# An antibody Fv against a Haladaptatus PRC-barrel protein

The starting design was an antibody Fv that sat across loops and strands of a PRC-barrel domain containing protein from an unclassified Haladaptatus. All structures and outcomes here were predicted rather than measured, and real binding may differ.

Target sequence: MQEVTFSDSDVGKRVVDSRGEEIGMVAAVREGVAYINPEPGVFDKLQAKLGWEDQDEETYPLRTGHVDRITDDEIHLGRL

Starting design: VH: QVKLQQSGAEFVKAGASVKLSCKTSGYTDNKYRVHWVKQSPGQGLEWIGEIQMDNGSTNYNQKFKGKATLTVDKSSSTAYMHLNSLTSEDSAVYYCTSKEKYDVSWGQGTTVTVSS VL: DIELTQSPLSLPVSLGDQASISCTSSQSLQGFLGINYLHWYLQKPGQSPKLLIYTASNLASGVPDRFSGSGSGTDFTLKISRVEAADLGIYFCSQNRRSPRTFGGGTKLEIK

Computed backbone of the complex, before any changes:
Amino acid sequence: MQEVTFSDSDVGKRVVDSRGEEIGMVAAVREGVAYINPEPGVFDKLQAKLGWEDQDEETYPLRTGHVDRITDDEIHLGRL
Amino acid sequence: QVKLQQSGAEFVKAGASVKLSCKTSGYTDNKYRVHWVKQSPGQGLEWIGEIQMDNGSTNYNQKFKGKATLTVDKSSSTAYMHLNSLTSEDSAVYYCTSKEKYDVSWGQGTTVTVSS
Amino acid sequence: DIELTQSPLSLPVSLGDQASISCTSSQSLQGFLGINYLHWYLQKPGQSPKLLIYTASNLASGVPDRFSGSGSGTDFTLKISRVEAADLGIYFCSQNRRSPRTFGGGTKLEIK
């Protein structure tokens, strides 16, 4: 069980995959959920793995179960 | 208003250990991070690592793994840095620092002096 | 690790002069949306560092507008349009584009 929670302090952090590649940035945190502005092309690569359903949205929710760790600068995802 | 208050100067012998403290106040929640930075005489600043105050999660500069251990006492809002096996190369001023967005605060620094 | 190289190491000035300090990065500091993760600090004598400029060009709260920052990618500049006594000290650039965070070696702004 992940005990990671998001807060307003996470807005603006880079989101990186398990290889350290940037996949987007936290645009907002609402009710403990982080909403990601994905880099161009990331939606198609990762939608199934991250559960992103509605193509052409501006931001997409990041589930805490995918988070490995959070630093002051980045949210690091685990294996997808 | 965010404040970071560091413990006093340390005068220790080589081979000993020291535990430095950084008491924080003025934050709106406990999800902030405290960073530690070393300033050596004649050298610039080196980032040691960071710790999240609510859960103790750490991220270290690889150079300082094995030298420094970061911990937190959540009930007192105090971050700690333990430095082991001190040598003269560990003589420095150590700062804690933290931000709330781009409002960055630094502690006043703790001088560690290691004698042979 | 990303290495930051500052120039000059020492910058003697007269009060009222313009001052210019360079920071060069071994890797690009530009990330998503073109943000440059380069910051400037001033450490006055006997004090801890204080943030002046974040993300290359944004003045921190309370910093006078005679300070400015510019640059992108690997090359960055801090300028002071008219140096005052309160501006004397050591200037550091810093990056948080990649872990570990690193700092430049510093530039001492001092009176001739």

Numbering is sequential along each chain, and binder residues are marked VH or VL. VH R33, H35, E50 and N59 gathered around target I70 to D72, while VL R101 formed salt bridges with target D72 and D73. VL Y37, N96 and R97 met target R14, and VL F32 lay on a patch around target M25 and P38.

Each mutant was made from, and compared with, the best design so far, called the parent.

## CDR-L1 and the edges of the site

The first mutant was VH N59K with VL F32V. The asparagine had rested against target T71, and the phenylalanine had covered target G24, M25 and N37 through P40. The pair was computed to be strongly unfavorable, and no reliable pose emerged. Valine is probably too small to cover that patch, though the lysine may share the blame.

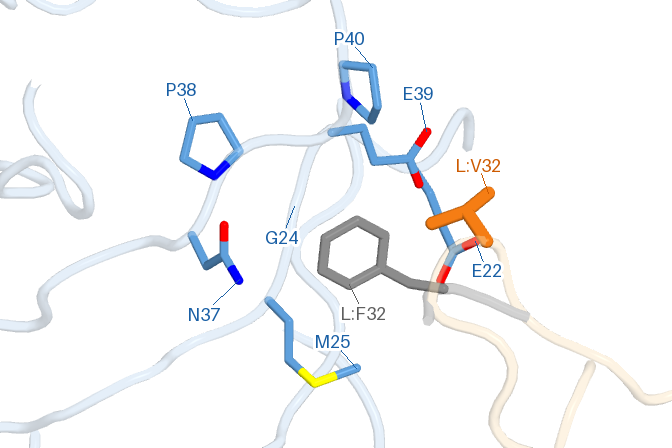
VL F32V laid onto the parent's pose near target G24, M25 and N37 to P40, with the old side chain gray, the new one orange and target residues blue. Dashes in these pictures mark polar contacts in a single prediction; a bond that most other predictions lack is treated as absent in the text.

In VL G31H/I35F, the original glycine had only grazed target E22, and the isoleucine had leaned on target M25. This mutant was expected to be a weaker binder. VL H31 lay against target R14 and M25 and hydrogen-bonded to E39, while VL F35 stayed on target M25. Among other shifts, VH K31 lost its bond to target T5 and VH E50 its packing on target T71, so the added bulk may have changed how the whole Fv sat.

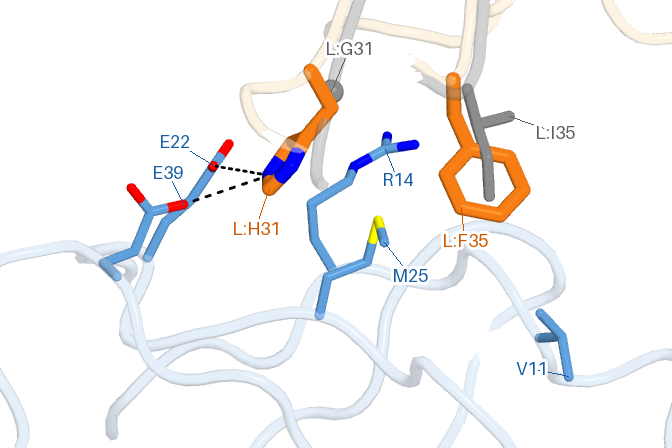
VL G31H/I35F near target R14, E22, M25 and E39, with the parent laid onto the mutant's pose.

Next came VH K31R with VL N96I. The lysine had hydrogen-bonded to target T5, and the asparagine to target D73 and, through its backbone, R14. The result was computed to be unfavorable. VH R31 kept the bond to target T5 and reached S7. VL I96 kept the backbone bond but could only rest against target D73, and depriving that carboxylate of a polar partner is a plausible cost.

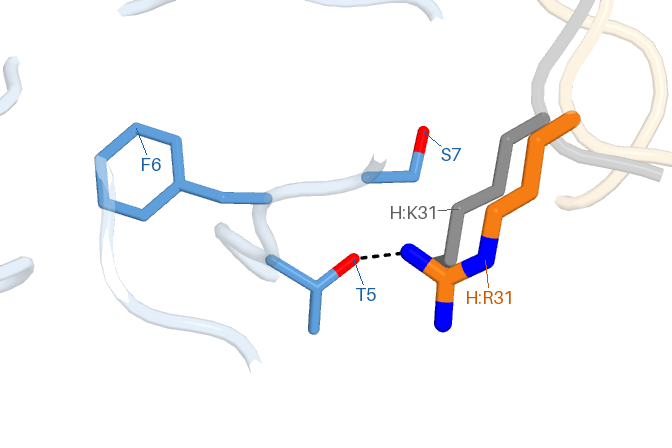
VH K31R beside target T5, F6 and S7.

## Around target R14, M25 and T71

VH K99Y with VL Y37M replaced a lysine that had hardly reached target D72 and a tyrosine that had lain against target R14. A much weaker binder was expected, and its position was uncertain. Aromatic rings pair well with arginine's flat, charged group, so methionine may have been a poor substitute, although the new bulk in CDR-H3 could also have mattered.

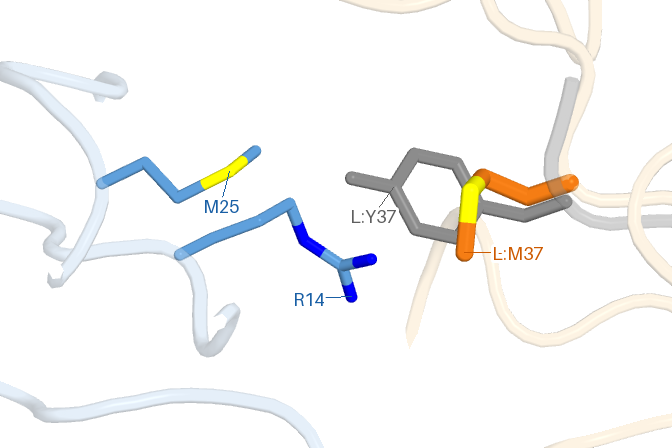
VL Y37M on the parent's pose, near target R14 and M25.

VH E50D was paired with VL R97F. The glutamate had touched target T71 and bonded to the backbone of D72; the arginine had made a salt bridge with target E22 and a backbone bond to R14. These mutations were computed to be highly unfavorable, leaving no dependable structure. Aspartate may have fallen short of the target backbone, and phenylalanine cannot form a salt bridge.

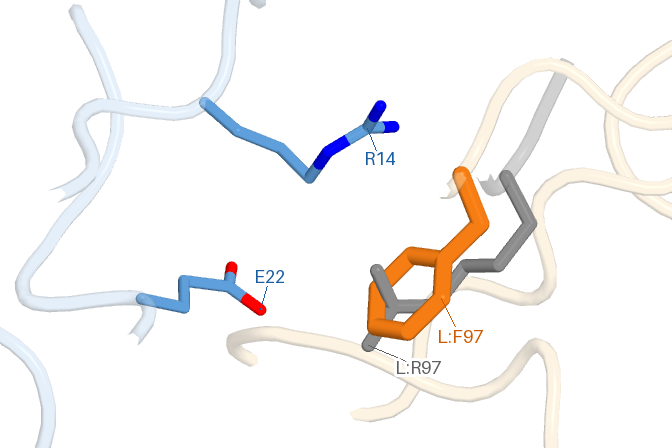
VL R97F beside target R14 and E22.

VH N59R with VL F32I changed the residues on target T71 and the M25 patch, respectively. The expectation was a far weaker binder, with no settled pose. Isoleucine is hydrophobic but, like valine, lacks a broad, flat face. Both substitutions came with a positive charge at VH 59, however, so the causes could not be separated.

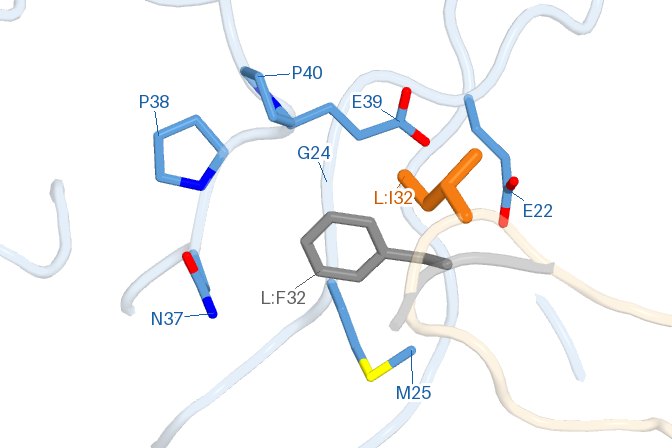
VL F32I on the parent's pose, against target G24, M25 and N37 to P40.

## The acidic loop and its neighbors

VH R33L with VL R101Y exchanged two arginines. The first had bonded to the backbone of target I70 and lain along T71 and D72, and the second had paired with target D72 and D73. The exchange was computed to be very unfavorable, and the Fv could not be placed with confidence. Stripping positive charge from beside the aspartates probably contributed, and leucine offers no side-chain hydrogen bond.

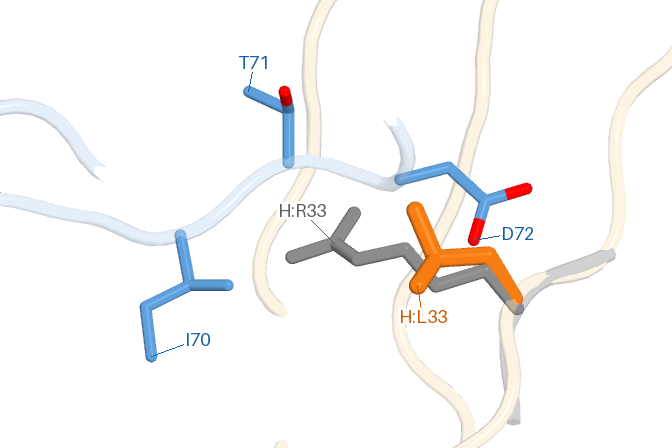
VH R33L on the parent's pose, near target I70, T71 and D72.

In VH R33K with VL Y37N, the old side chains had contacted target I70 to D72 and target R14, respectively. This mutant was expected to bind much more weakly and gave no trustworthy pose. Keeping the charge was not enough: lysine may have fitted the loop poorly, or asparagine may have left target R14 uncovered.

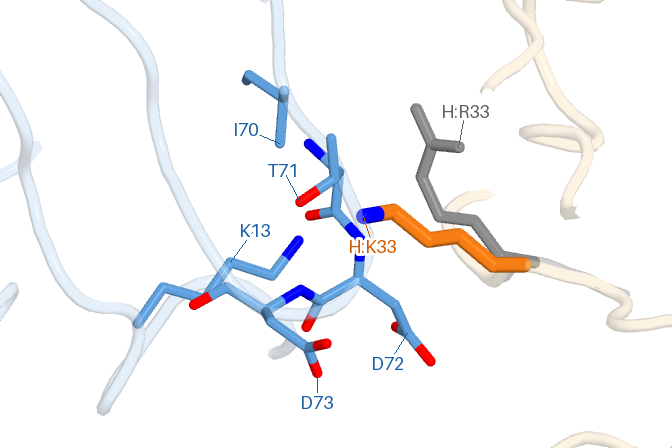
VH R33K on the parent's pose, near target K13 and I70 to D73.

VH E50R with VL R101G altered the glutamate bonded to the backbone of target D72 and the arginine bridging target D72 and D73. The computed effect was strongly unfavorable, with no clear binding geometry. An arginine at VH 50 apparently could not stand in for the one at VL 101, perhaps because salt bridges depend on exact placement.

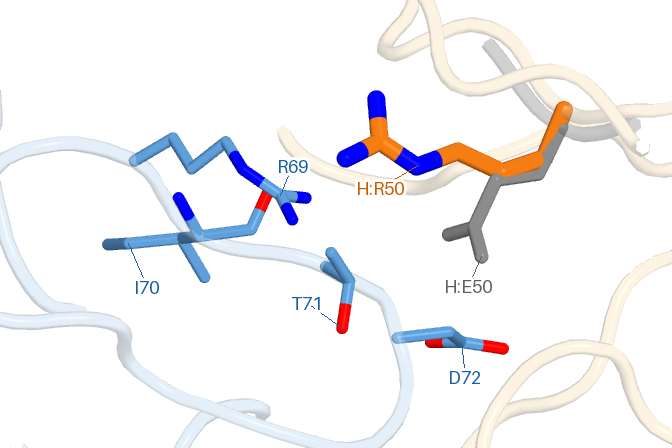
VH E50R on the parent's pose, near target R69 to D72.

VH N59D with VL Y37R put charges where neutral side chains had met target T71 and R14. A far weaker binder was expected, and the contacts could not be read reliably. Repulsion between the new arginine and target R14 is one reasonable explanation.

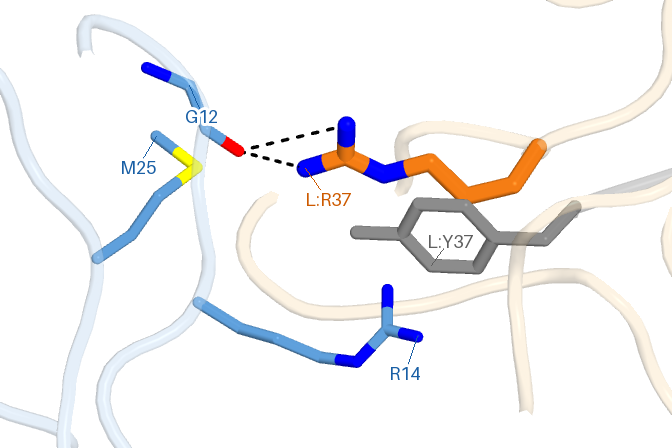
VL Y37R near target G12, R14 and M25.

## The light chain near target E22

VL F32R/R97W replaced the ring on the target M25 patch and the arginine paired with target E22. The combination was computed to be unfavorable. VL R32 formed salt bridges with target E21 and E39 and hydrogen bonds with E22, while VL W97 lay against target R14. Meanwhile, VH E50 and N59 came away from target T71. The new polar contacts seemingly did not repay the loss of broad packing and of the original salt bridge.

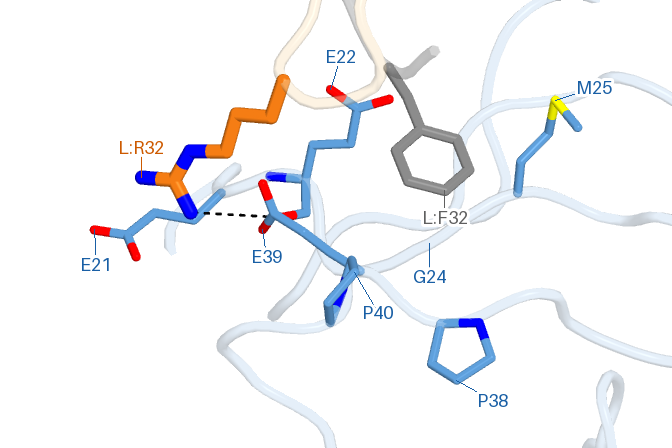
VL F32R among target E21, E22, M25 and E39.

## The heavy chain along target I70 to D72

Both residues changed in VH E50Y/N59E had touched target T71, and VH E50 had also bonded to the backbone of target D72. This mutant was expected to be a much weaker binder, and no convincing pose was found. Every replacement of VH E50 up to this point had fared badly, hinting that its precise fit mattered despite the nearby negative charge, though none was tested alone.

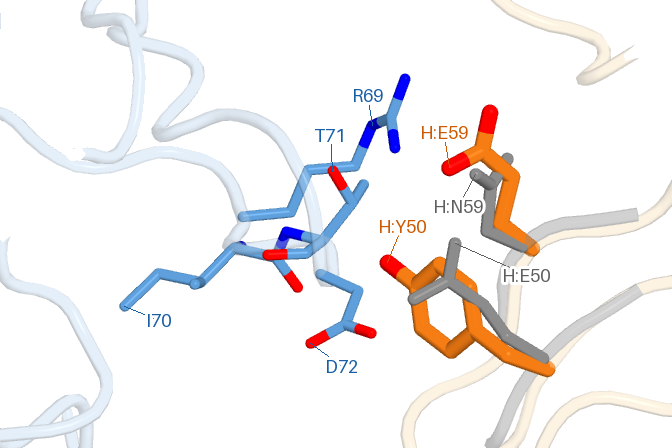
VH E50Y/N59E on the parent's pose, along target R69 to D72.

VH R33F/E50K swapped the side chains bonded to the backbones of target I70 and D72. It was computed to be markedly unfavorable, with the complex left unresolved. Phenylalanine cannot supply the first bond, and lysine may not have reproduced the second.

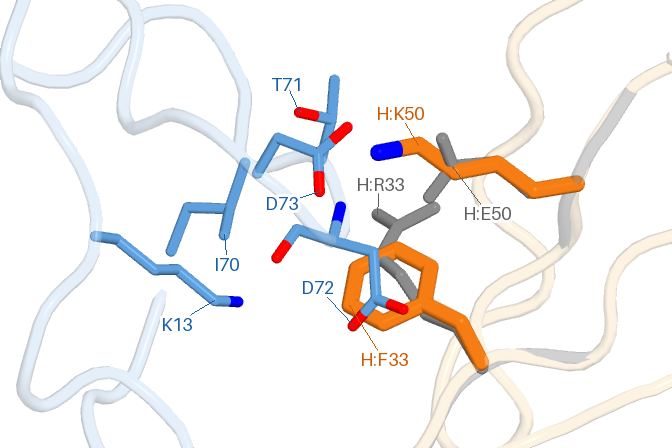
VH R33F/E50K on the parent's pose, near target K13 and I70 to D73.

In VH R33Y/Q52N, the arginine had contacted target I70 to D72 while sitting near the positive target K13; the glutamine had made no consistent contact. The mutations were computed to be favorable, and this mutant became the parent. VH Y33 kept both the bond to the target I70 backbone and the packing on T71 and D72, probably with less repulsion from K13. Elsewhere, VH K31 traded its bond to the target T5 side chain for a salt bridge with D10, VL F32 gained a backbone bond to target E22, and VH E50 left target T71. VH N52 still had no steady partner, but an indirect contribution could not be excluded.

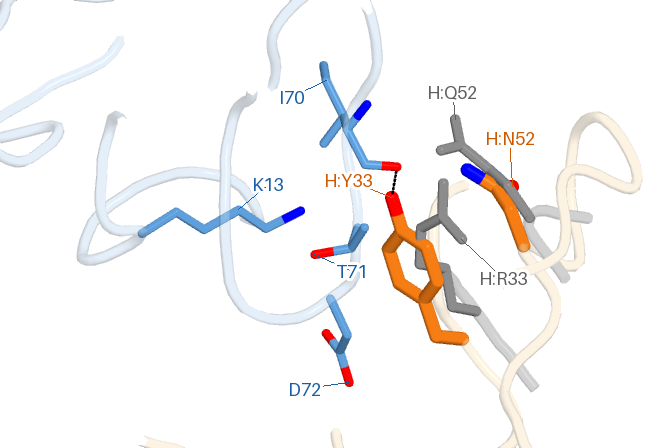
VH R33Y/Q52N near target K13, I70, T71 and D72.

## CDR-H3, CDR-L1 and CDR-H1

In the new parent, VH K99 formed a salt bridge with target D72, and VL I35 touched target M25. Mutating them to give VH K99N with VL I35V was computed to be about neutral, so the parent was kept. The asparagine only brushed target D72, the valine made no lasting contact, and VH K31 lost its bridge to target D10. The contacts do not explain why these losses cost so little.

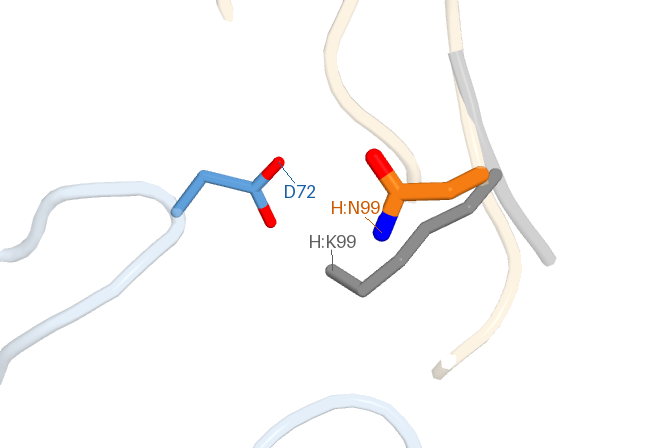
VH K99N beside target D72.

VH K31N was combined with VL G34N. The lysine had bonded to the backbone of target T5 and paired with D10, while the glycine had no regular contact. This mutant was expected to be a stronger binder, and both mutations were kept. VH N31 hydrogen-bonded to target S7 and D10 and, through its backbone, S9. VH D29 also gained a bond to target S9, and VH N59 one to target R69. A short polar side chain may have let CDR-H1 settle against the small helix at target D8 to D10, although VL N34, itself without a steady contact, could have helped indirectly.

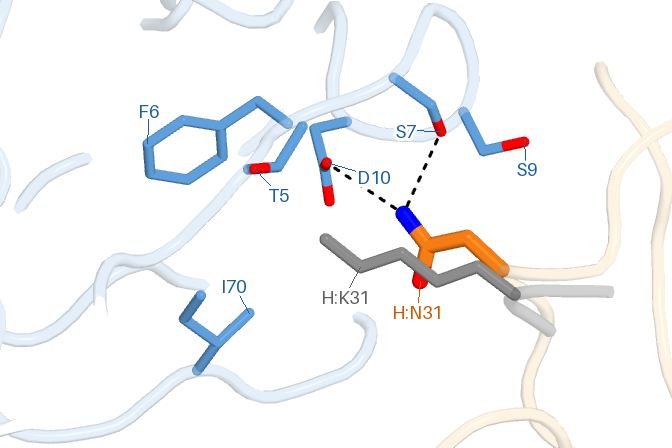
VH K31N near target T5, S7, S9 and D10.

## The interface as a whole

The best design carried VH K31N/R33Y/Q52N and VL G34N. It had a confidently predicted interface and was expected to be a much stronger binder than the start.

Final design: VH: QVKLQQSGAEFVKAGASVKLSCKTSGYTDNNYYVHWVKQSPGQGLEWIGEINMDNGSTNYNQKFKGKATLTVDKSSSTAYMHLNSLTSEDSAVYYCTSKEKYDVSWGQGTTVTVSS VL: DIELTQSPLSLPVSLGDQASISCTSSQSLQGFLNINYLHWYLQKPGQSPKLLIYTASNLASGVPDRFSGSGSGTDFTLKISRVEAADLGIYFCSQNRRSPRTFGGGTKLEIK

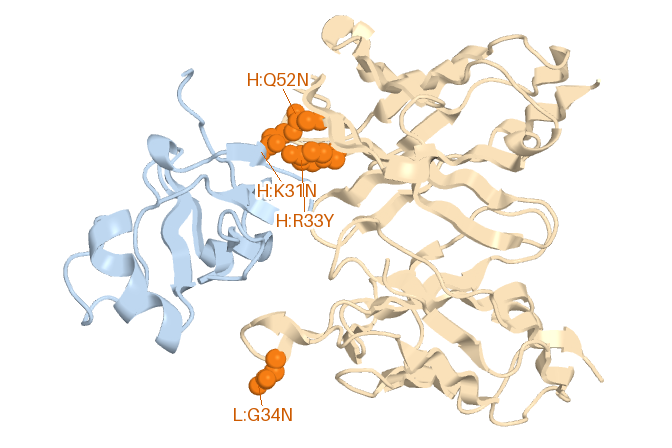
The final complex, with the target pale blue, the binder pale orange and side chains that differ from the start as orange spheres.

Because mutations came in pairs, preferences at single positions remain inferences. Along target I70 to D73, the predictions favored a tyrosine at VH 33, which packs and donates a hydrogen bond without placing positive charge near target K13. They also favored keeping the hydrogen bonds of VH E50, VH N59 and VL N96 and the salt bridges of VL R101. VH H35 bonded to target D72 too, but was never varied.

On the light-chain side, the predictions favored aromatic rings at VL 32, over the target M25 patch, and at VL 37, against target R14, with VL R97 paired to target E22. Near target S7 to D10, they favored short polar groups such as VH D29 and N31. VH 99 and VL 35 appeared to tolerate smaller residues.

The changes to avoid, by these predictions, were replacing the light-chain rings, crowding VL 31 and 35 together, putting a charge at VH 59, and removing hydrogen-bond partners or VL R101 from the target's acidic loop.